# Nanobody variants against a Panacea domain protein

The target was the antitoxin SocA-like Panacea domain-containing protein from Bacillota.

Target sequence: MYSAKELSKYIINKCTIDEEYISNLQLQKILFYIQEYYLKKEKRAIFADEIYAWQFGPVVPEVYYEFCGYGAMPIYNEYNVEIDNEDRRIIDNIIEAKRAMKPWQLVEETHKKNGAWDRVYNQGRGNKQLIPIEYIEEY

Starting nanobody, numbered sequentially along the chain: QLQLVESGGGLVQAGGSMRLSCAASGSIRGLPMGWHRQAPGKQRELVAAIGGGEILYDDSVKGRFTISRDNTKNTVYLQMNSLKVEDTAVYYCARFSFAGPTTYIYWGQGTQVTVSS

The predicted pose of the binder on its target:
Amino acid sequence: MYSAKELSKYIINKCTIDEEYISNLQLQKILFYIQEYYLKKEKRAIFADEIYAWQFGPVVPEVYYEFCGYGAMPIYNEYNVEIDNEDRRIIDNIIEAKRAMKPWQLVEETHKKNGAWDRVYNQGRGNKQLIPIEYIEEY
Amino acid sequence: QLQLVESGGGLVQAGGSMRLSCAASGSIRGLPMGWHRQAPGKQRELVAAIGGGEILYDDSVKGRFTISRDNTKNTVYLQMNSLKVEDTAVYYCARFSFAGPTTYIYWGQGTQVTVSS
């Protein structure tokens, strides 16, 4: 199990090496989809950090604040983060698929009606509330 | 009923700058707001959105356009730099649904931006 910060640094390093940079908003959605994959397919969390329902989708706040200095601009940095080979293959596939999407399409996907985010955000009434892991696994 | 009035459009040379304003008739504090544009013969497209803690740009304008808001003046701004002929469009201010940046609740009348070469 990794921290969300470790995974975020791995993601940023891969995107930097590939010269296909992503923003903080894209990073947050990629983290959400990685966790969703493991919860649904592997029946376990890949990171323990909590995910919250922000206005433009799921966010890990500690990771958001780590990279907020970039604003909405692309993040580029190199990191040395060790990821198991099995996890690396899965994570790389998700990164490559999701970073190719337009940022607003990522937001819309996370906002799908009756999905984990939508159930918590509840038309703004649940703004910045915790998204339970059970919701991410189930919906 | 929230009313939105855009201003600041006009004619500008390629490479130039322009600032659009969107005056709201009521409080916009914490509301998801943004800008769309529609070029002749094209569908309306999202340009930029601003929420309670996040900003989103379409890739075509990233690095050139900046969205901001002034909650005390109930106004949303779009600063457009390094303008290109392809930026020619009617620009609309919108208040989005909390469901997402492509679900709109209120629209302005639009302001024309024309970029000449």

All structures and binding effects described here were computed rather than measured.

## G to D at position 52

In the nanobody's CDR2 loop, G52 made a backbone hydrogen bond to target Q55. The change to D was flagged as probably binding far more tightly than the start.

D52 kept that bond, rested against Q55 and added a hydrogen bond to target N127. Elsewhere, binder D58 gained a salt bridge with target K102, and binder L56 traded target P103 for F56. A short polar side chain probably reached partners that glycine could not. This became the working design.

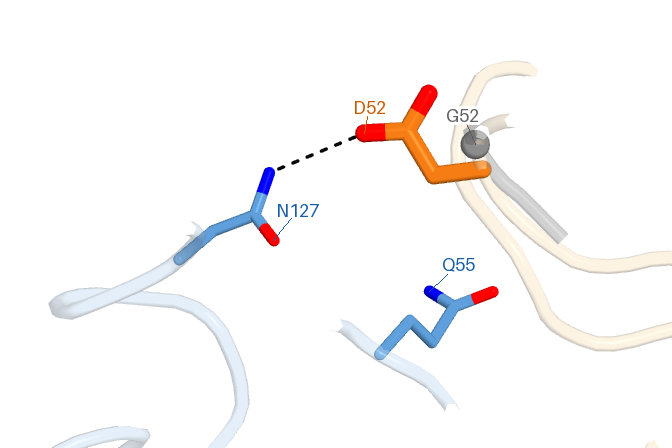
G to D at position 52, with the old side chain in gray, the new one in orange, and target Q55 and N127 in blue. Dashes in these pictures mark polar contacts in a single prediction; the text goes by what most predictions agree on, which may be fewer bonds.

## G to N at position 30

Binder G30, in CDR1, also hydrogen-bonded to target Q55 through its backbone. Relative to the working design, changing it to N left the predicted association about the same.

N30 made the same bond and nothing more, so its amide apparently found no partner. The glycine stayed.

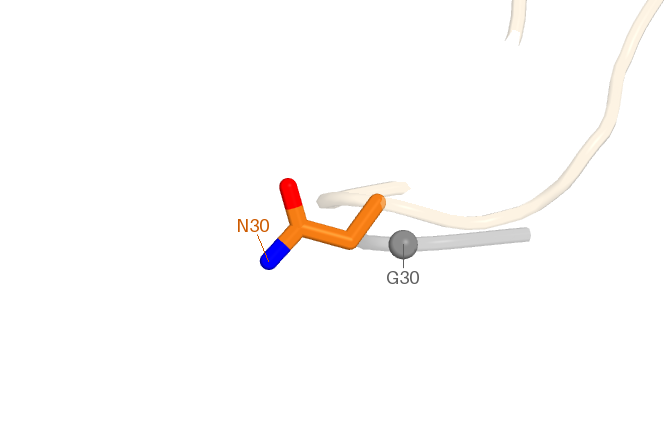
G to N at position 30, with no target residue close enough to be drawn.

## I to T at position 50

Binder I50, in CDR2, only grazed target F56. The predicted call on changing it to T was no real effect on binding.

The smaller, more polar T50 had the same marginal contact, suggesting that neither side chain contributed much to the interface. The change was not kept.

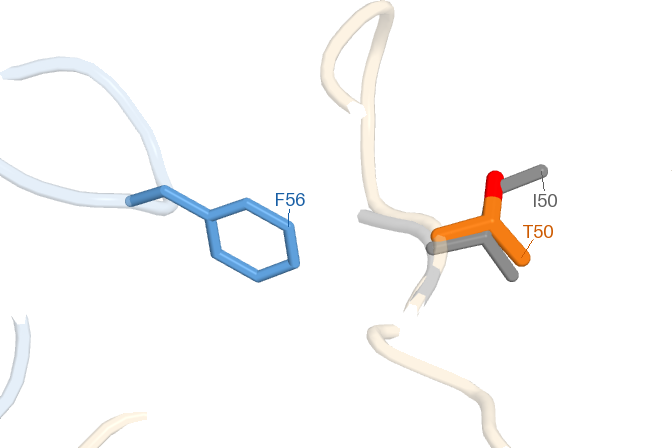
I to T at position 50, beside target F56.

## G to L at position 51

Binder G51, in CDR2, lightly touched target Q55 and F56. With L in its place, predicted binding was far weaker than for the working design.

The complex could not be modelled reliably, leaving no new contacts to read. A glycine with little contact can still matter, and this one may have occupied a spot too cramped for leucine.

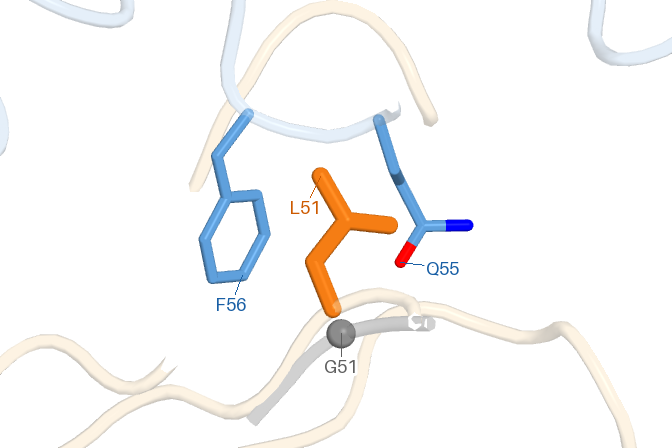
G to L at position 51, laid onto the earlier design's pose beside target Q55 and F56.

## G to V at position 51

The same binder glycine, next to target Q55 and F56, was changed to V. In terms of predicted binding, this was a large step backward.

Again, no trustworthy arrangement emerged. Valine is smaller than leucine but branches close to the backbone, so it may have crowded the site or resisted a backbone shape that glycine allowed.

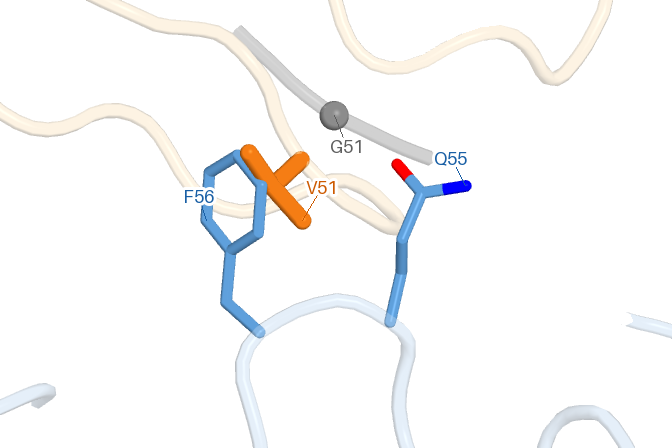
G to V at position 51, laid onto the earlier design's pose beside target Q55 and F56.

## D to P at position 52

Binder D52 lay against target Q55, bonded to it through the backbone and hydrogen-bonded to target N127. As far as predicted binding went, changing it to P was severely detrimental.

The nanobody's placement became uncertain. Proline has neither a backbone amide hydrogen nor a polar side chain, and its ring restricts the chain, so it could have disrupted both the bonds and the loop's shape.

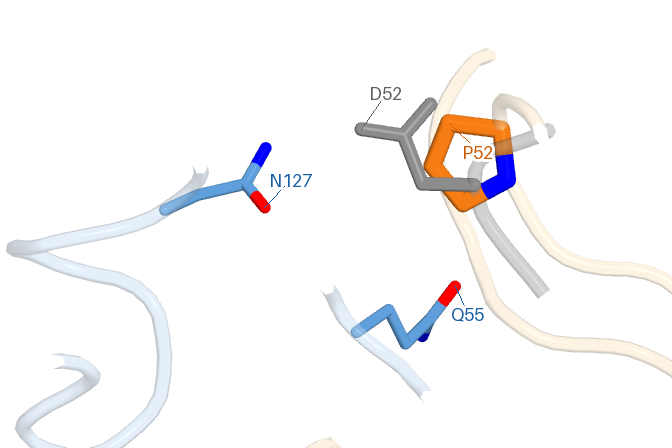
D to P at position 52, with target Q55 and N127.

## A to S at position 49 and G to I at position 100

Binder A49, in CDR2, sat against target F56, while G100, in CDR3, brushed target E108 and H111. Changing them to S and I, respectively, was flagged as probably binding far more loosely than the working design.

No dependable model of the complex resulted. Serine may have put a hydroxyl against a nonpolar surface, or isoleucine may have crowded CDR3, but the effects could not be separated.

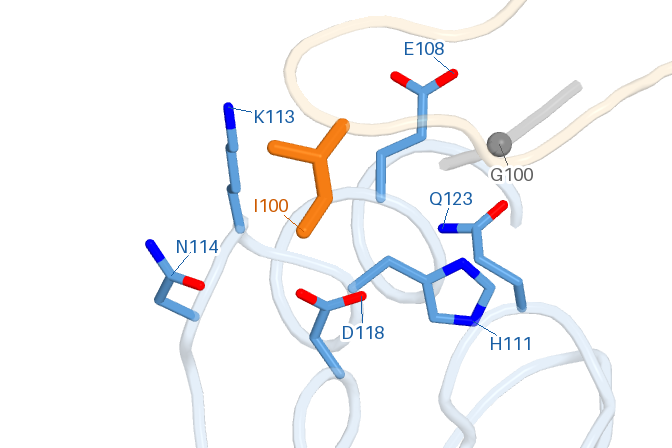
G to I at position 100, laid onto the earlier design's pose near target E108, H111, K113 and D118.

## D to S at position 52

Binder D52, the partner of target Q55 and N127, was changed to S. Relative to the working design, this weakened the predicted association.

S52 retained only the backbone bond to Q55. Among other shifts, binder F98 lost contact with target Q123, and binder T102 lost a backbone bond to target E108. Polarity alone seemed insufficient, perhaps because serine lacked aspartate's reach and charge.

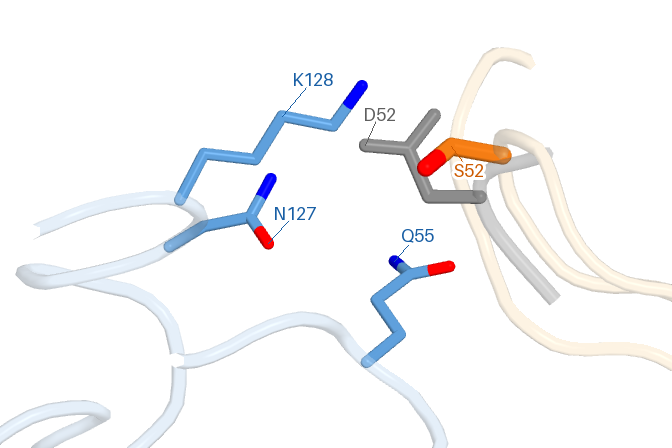
D to S at position 52, with target Q55, N127 and K128.

## G to H at position 51

Binder G51, with its faint contacts to target Q55 and F56, was changed to H. The predicted call was a large reduction in binding.

The bound geometry was unresolved. A polar ring had fared as poorly as leucine and valine, which pointed to a need for glycine's small size or backbone freedom.

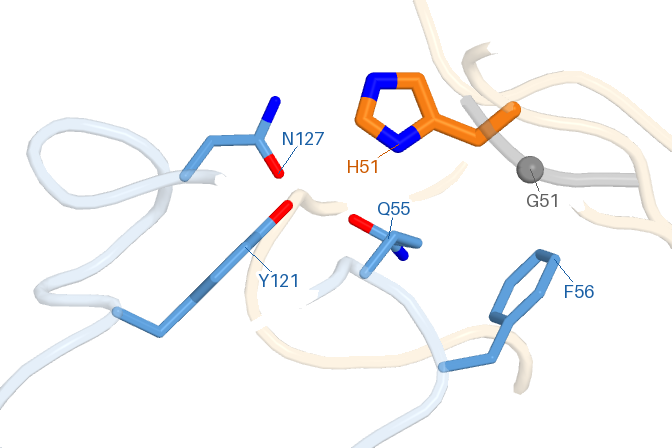
G to H at position 51, with target Q55, F56, Y121 and N127.

## E to F at position 54

Binder E54, in CDR2, lay against target W54 and F56 and hydrogen-bonded to the backbone of F56. With F in its place, modelled binding was far weaker than for the working design.

No reliable structure showed why. Aromatic neighbours might seem to suit phenylalanine, but its ring could make neither that hydrogen bond nor the salt bridge to target K29 that E54 had formed in the starting design.

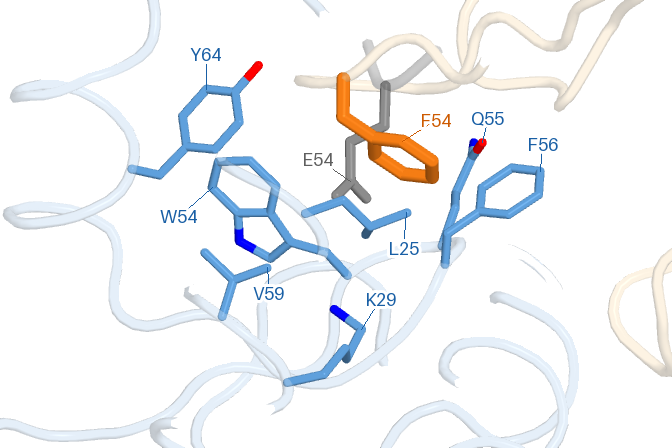
E to F at position 54, among target residues including K29, W54, F56 and Y64.

## A to I at position 49 and Y to W at position 57

In the binder's CDR2, A49 touched target F56 and Y57 touched target A72. In terms of predicted binding, enlarging them to I and W was a major step backward.

The new contacts could not be established, and either larger residue might have crowded the interface. Both designs that altered A49 had fared badly, but each carried a second change, so neither proved alanine essential.

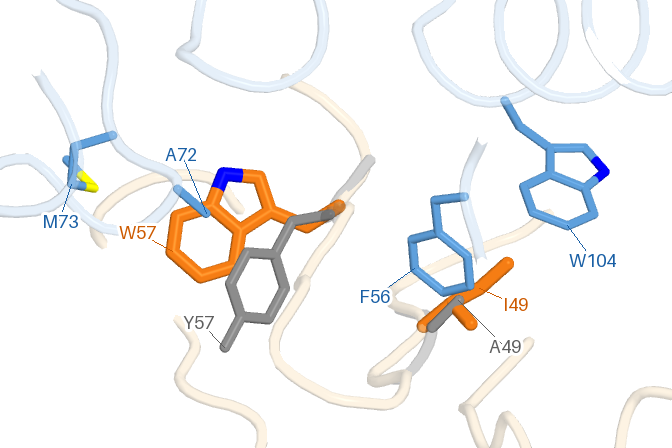
A to I at position 49 and Y to W at position 57, with target F56, A72, M73 and W104.

## G to L at position 53 and A to S at position 99

Binder G53, in CDR2, skimmed target Y64, and A99, in CDR3, made a backbone hydrogen bond to target H111. As far as predicted binding went, changing them to L and S was strongly beneficial.

L53 nestled against target W54 and K128 and made a backbone bond to Y64, while S99 contacted target Q123 in place of the H111 bond. Binder D52 gained a salt bridge with target K128, although binder D58 lost its bridge and binder E54 lost its bond to target F56.

The pair probably fitted the surface more fully, but neither change could be credited alone. Both joined D52 in the working design.

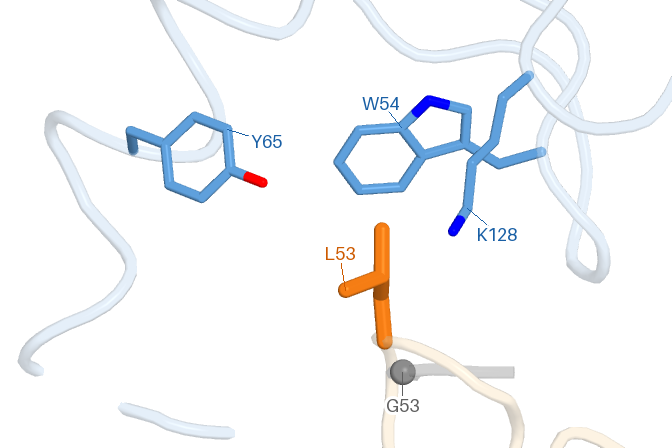
G to L at position 53, with target W54, Y65 and K128.

## P to L at position 32

Binder P32, in CDR1, rested on target Q55 and F56. The change to L was flagged as probably binding more loosely than the working design.

L32 touched the same residues, but binder D52 lost its close fit against Q55 and its bond to target N127, and binder F98 lost target Y121. The compact, rigid proline may have helped the neighbouring loops settle.

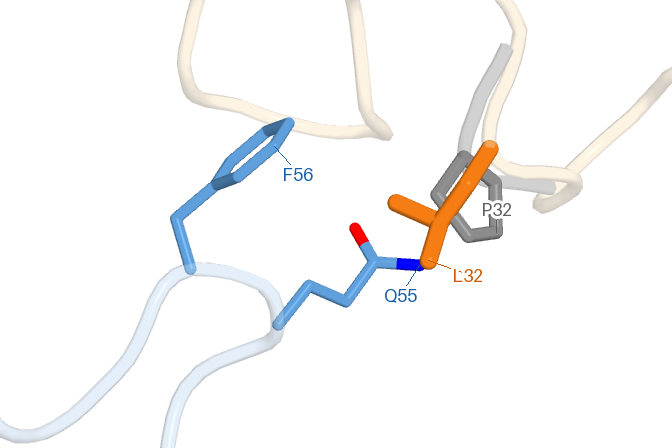
P to L at position 32, with target Q55 and F56.

## P to G at position 101

Binder P101, in CDR3, leaned on target K113. Relative to the working design, changing it to G strengthened the predicted association.

G101 only brushed target H111, K112, K113 and D118, so local contacts did not explain the gain. Farther away, binder E54 gained contact with target L25 and a salt bridge with target K29. A more flexible CDR3 may have let the whole nanobody seat better. G101 entered the working design.

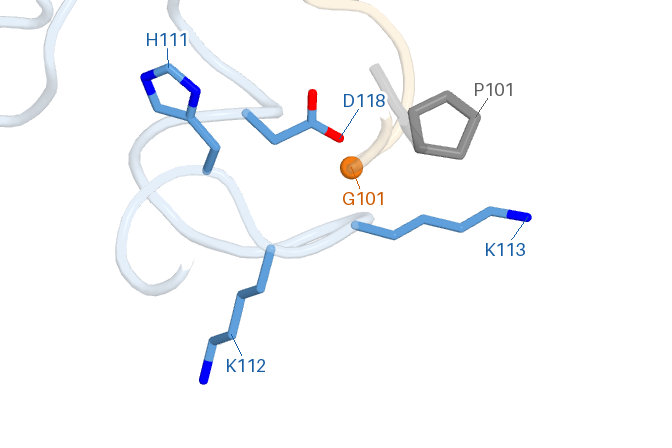
P to G at position 101, with target H111, K112, K113 and D118.

## L to N at position 53

Binder L53 contacted target W54 and K128 and made a backbone bond to target Y64. The predicted call on changing it to N was essentially unchanged binding.

N53 kept the W54 contact and the backbone bond and hydrogen-bonded to K128, while binder E54 lost contact with Y64. A polar interaction apparently substituted for a nonpolar one. The working design kept leucine.

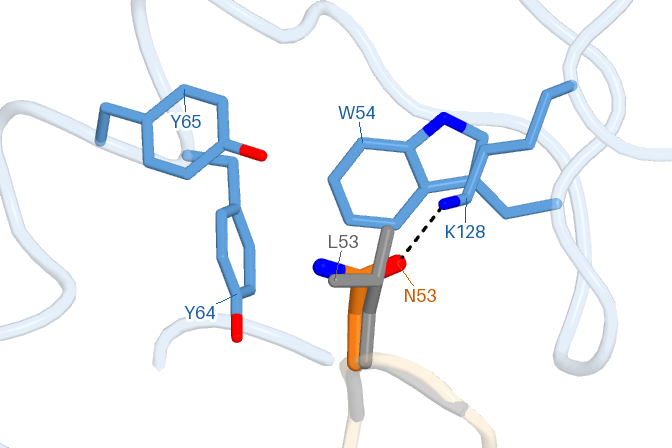
L to N at position 53, with target W54, Y64, Y65 and K128.

## D to Y at position 52 and T to K at position 103

Binder D52 engaged target Q55, N127 and K128, whereas T103, in CDR3, scarcely reached target W104 and E108. With Y and K in their respective places, predicted binding was weaker than for the working design.

Y52 kept only the backbone bond to Q55, and K103 found no lasting partner. New hydrogen bonds from binder G101 to target H111 and from binder Y104 to target W104 did not compensate. Losing aspartate's interactions was a plausible cause, though the lysine's share remained unknown.

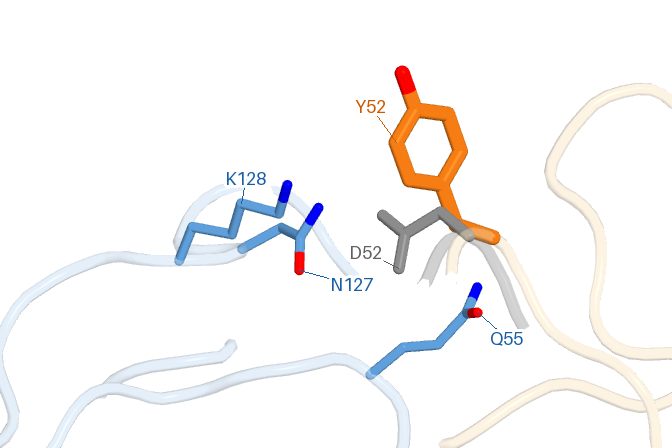
D to Y at position 52, with target Q55, N127 and K128.

## F to W at position 98

Binder F98, in CDR3, sat in a largely aromatic pocket formed by target Q55, F56, W104, H111, W117 and Y121. In terms of predicted binding, changing it to W was neither a gain nor a loss.

W98 added a hydrogen bond to H111 but gave up W104. Binder P32 also lost target F56, and binder E54 lost target L25. These effects seemed to cancel, and phenylalanine stayed.

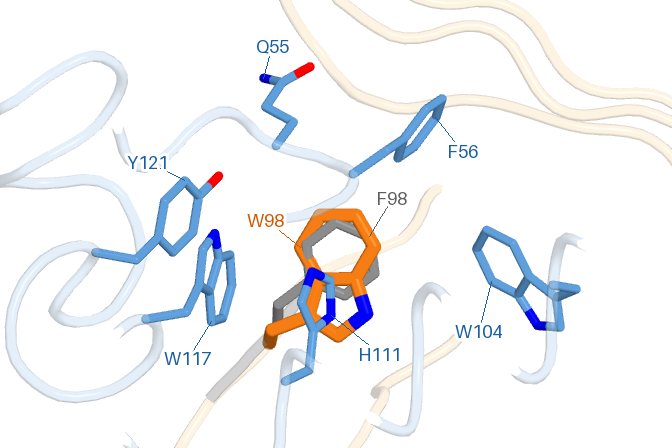
F to W at position 98, with target Q55, F56, W104, H111, W117 and Y121.

## L to I at position 53 and F to W at position 98

Binder L53 engaged target W54, Y64 and K128, while F98 filled the aromatic pocket. As far as predicted binding went, changing them to I and W was neutral.

I53 touched the same target residues without the backbone bond to Y64, and W98 behaved as before. Since tryptophan alone had been neutral, isoleucine was probably tolerated too. Neither change was kept.

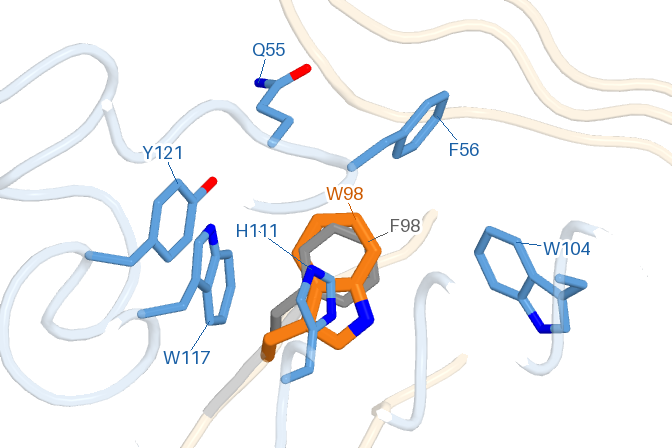
F to W at position 98 in the paired design, with target Q55, F56, W104, H111, W117 and Y121.

## The resulting design and what the predictions favored

The best design overall carried G to D at position 52, G to L at position 53, A to S at position 99 and P to G at position 101. It was predicted to bind far better than the start, and its interface was modelled with confidence.

Final nanobody: QLQLVESGGGLVQAGGSMRLSCAASGSIRGLPMGWHRQAPGKQRELVAAIGDLEILYDDSVKGRFTISRDNTKNTVYLQMNSLKVEDTAVYYCARFSFSGGTTYIYWGQGTQVTVSS

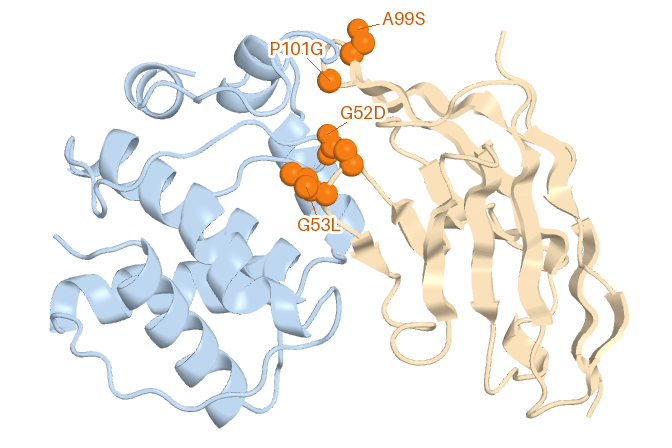
The whole final complex, with the target in pale blue, the binder in pale orange and the side chains that differ from the start as orange spheres.

The predictions favored an interface carried mainly by the binder's CDR2 and CDR3. In CDR2, they favored aspartate at 52, facing target Q55, N127 and K128, and glutamate at 54, pairing with target K29 beside aromatic residues. Position 53 accepted a medium-sized side chain, L, N or I, against target W54. In CDR3, either F or W at 98 suited the aromatic pocket, and glycine was preferred to proline at 101. Binder S99 hydrogen-bonded to target Q123, though its separate contribution was untested.

Other contacts came from binder residues that were never varied. Nonpolar L46, L56 and F96 covered target W104, and binder D58 paired with target K102.

The predictions disfavored replacing binder G51 with a larger residue, giving up the acidic side chain at 52 or 54, and exchanging P32 for leucine. Changes at 49, 57 and 100 fared badly but were tried only in pairs, so keeping A, Y and G there was the cautious choice.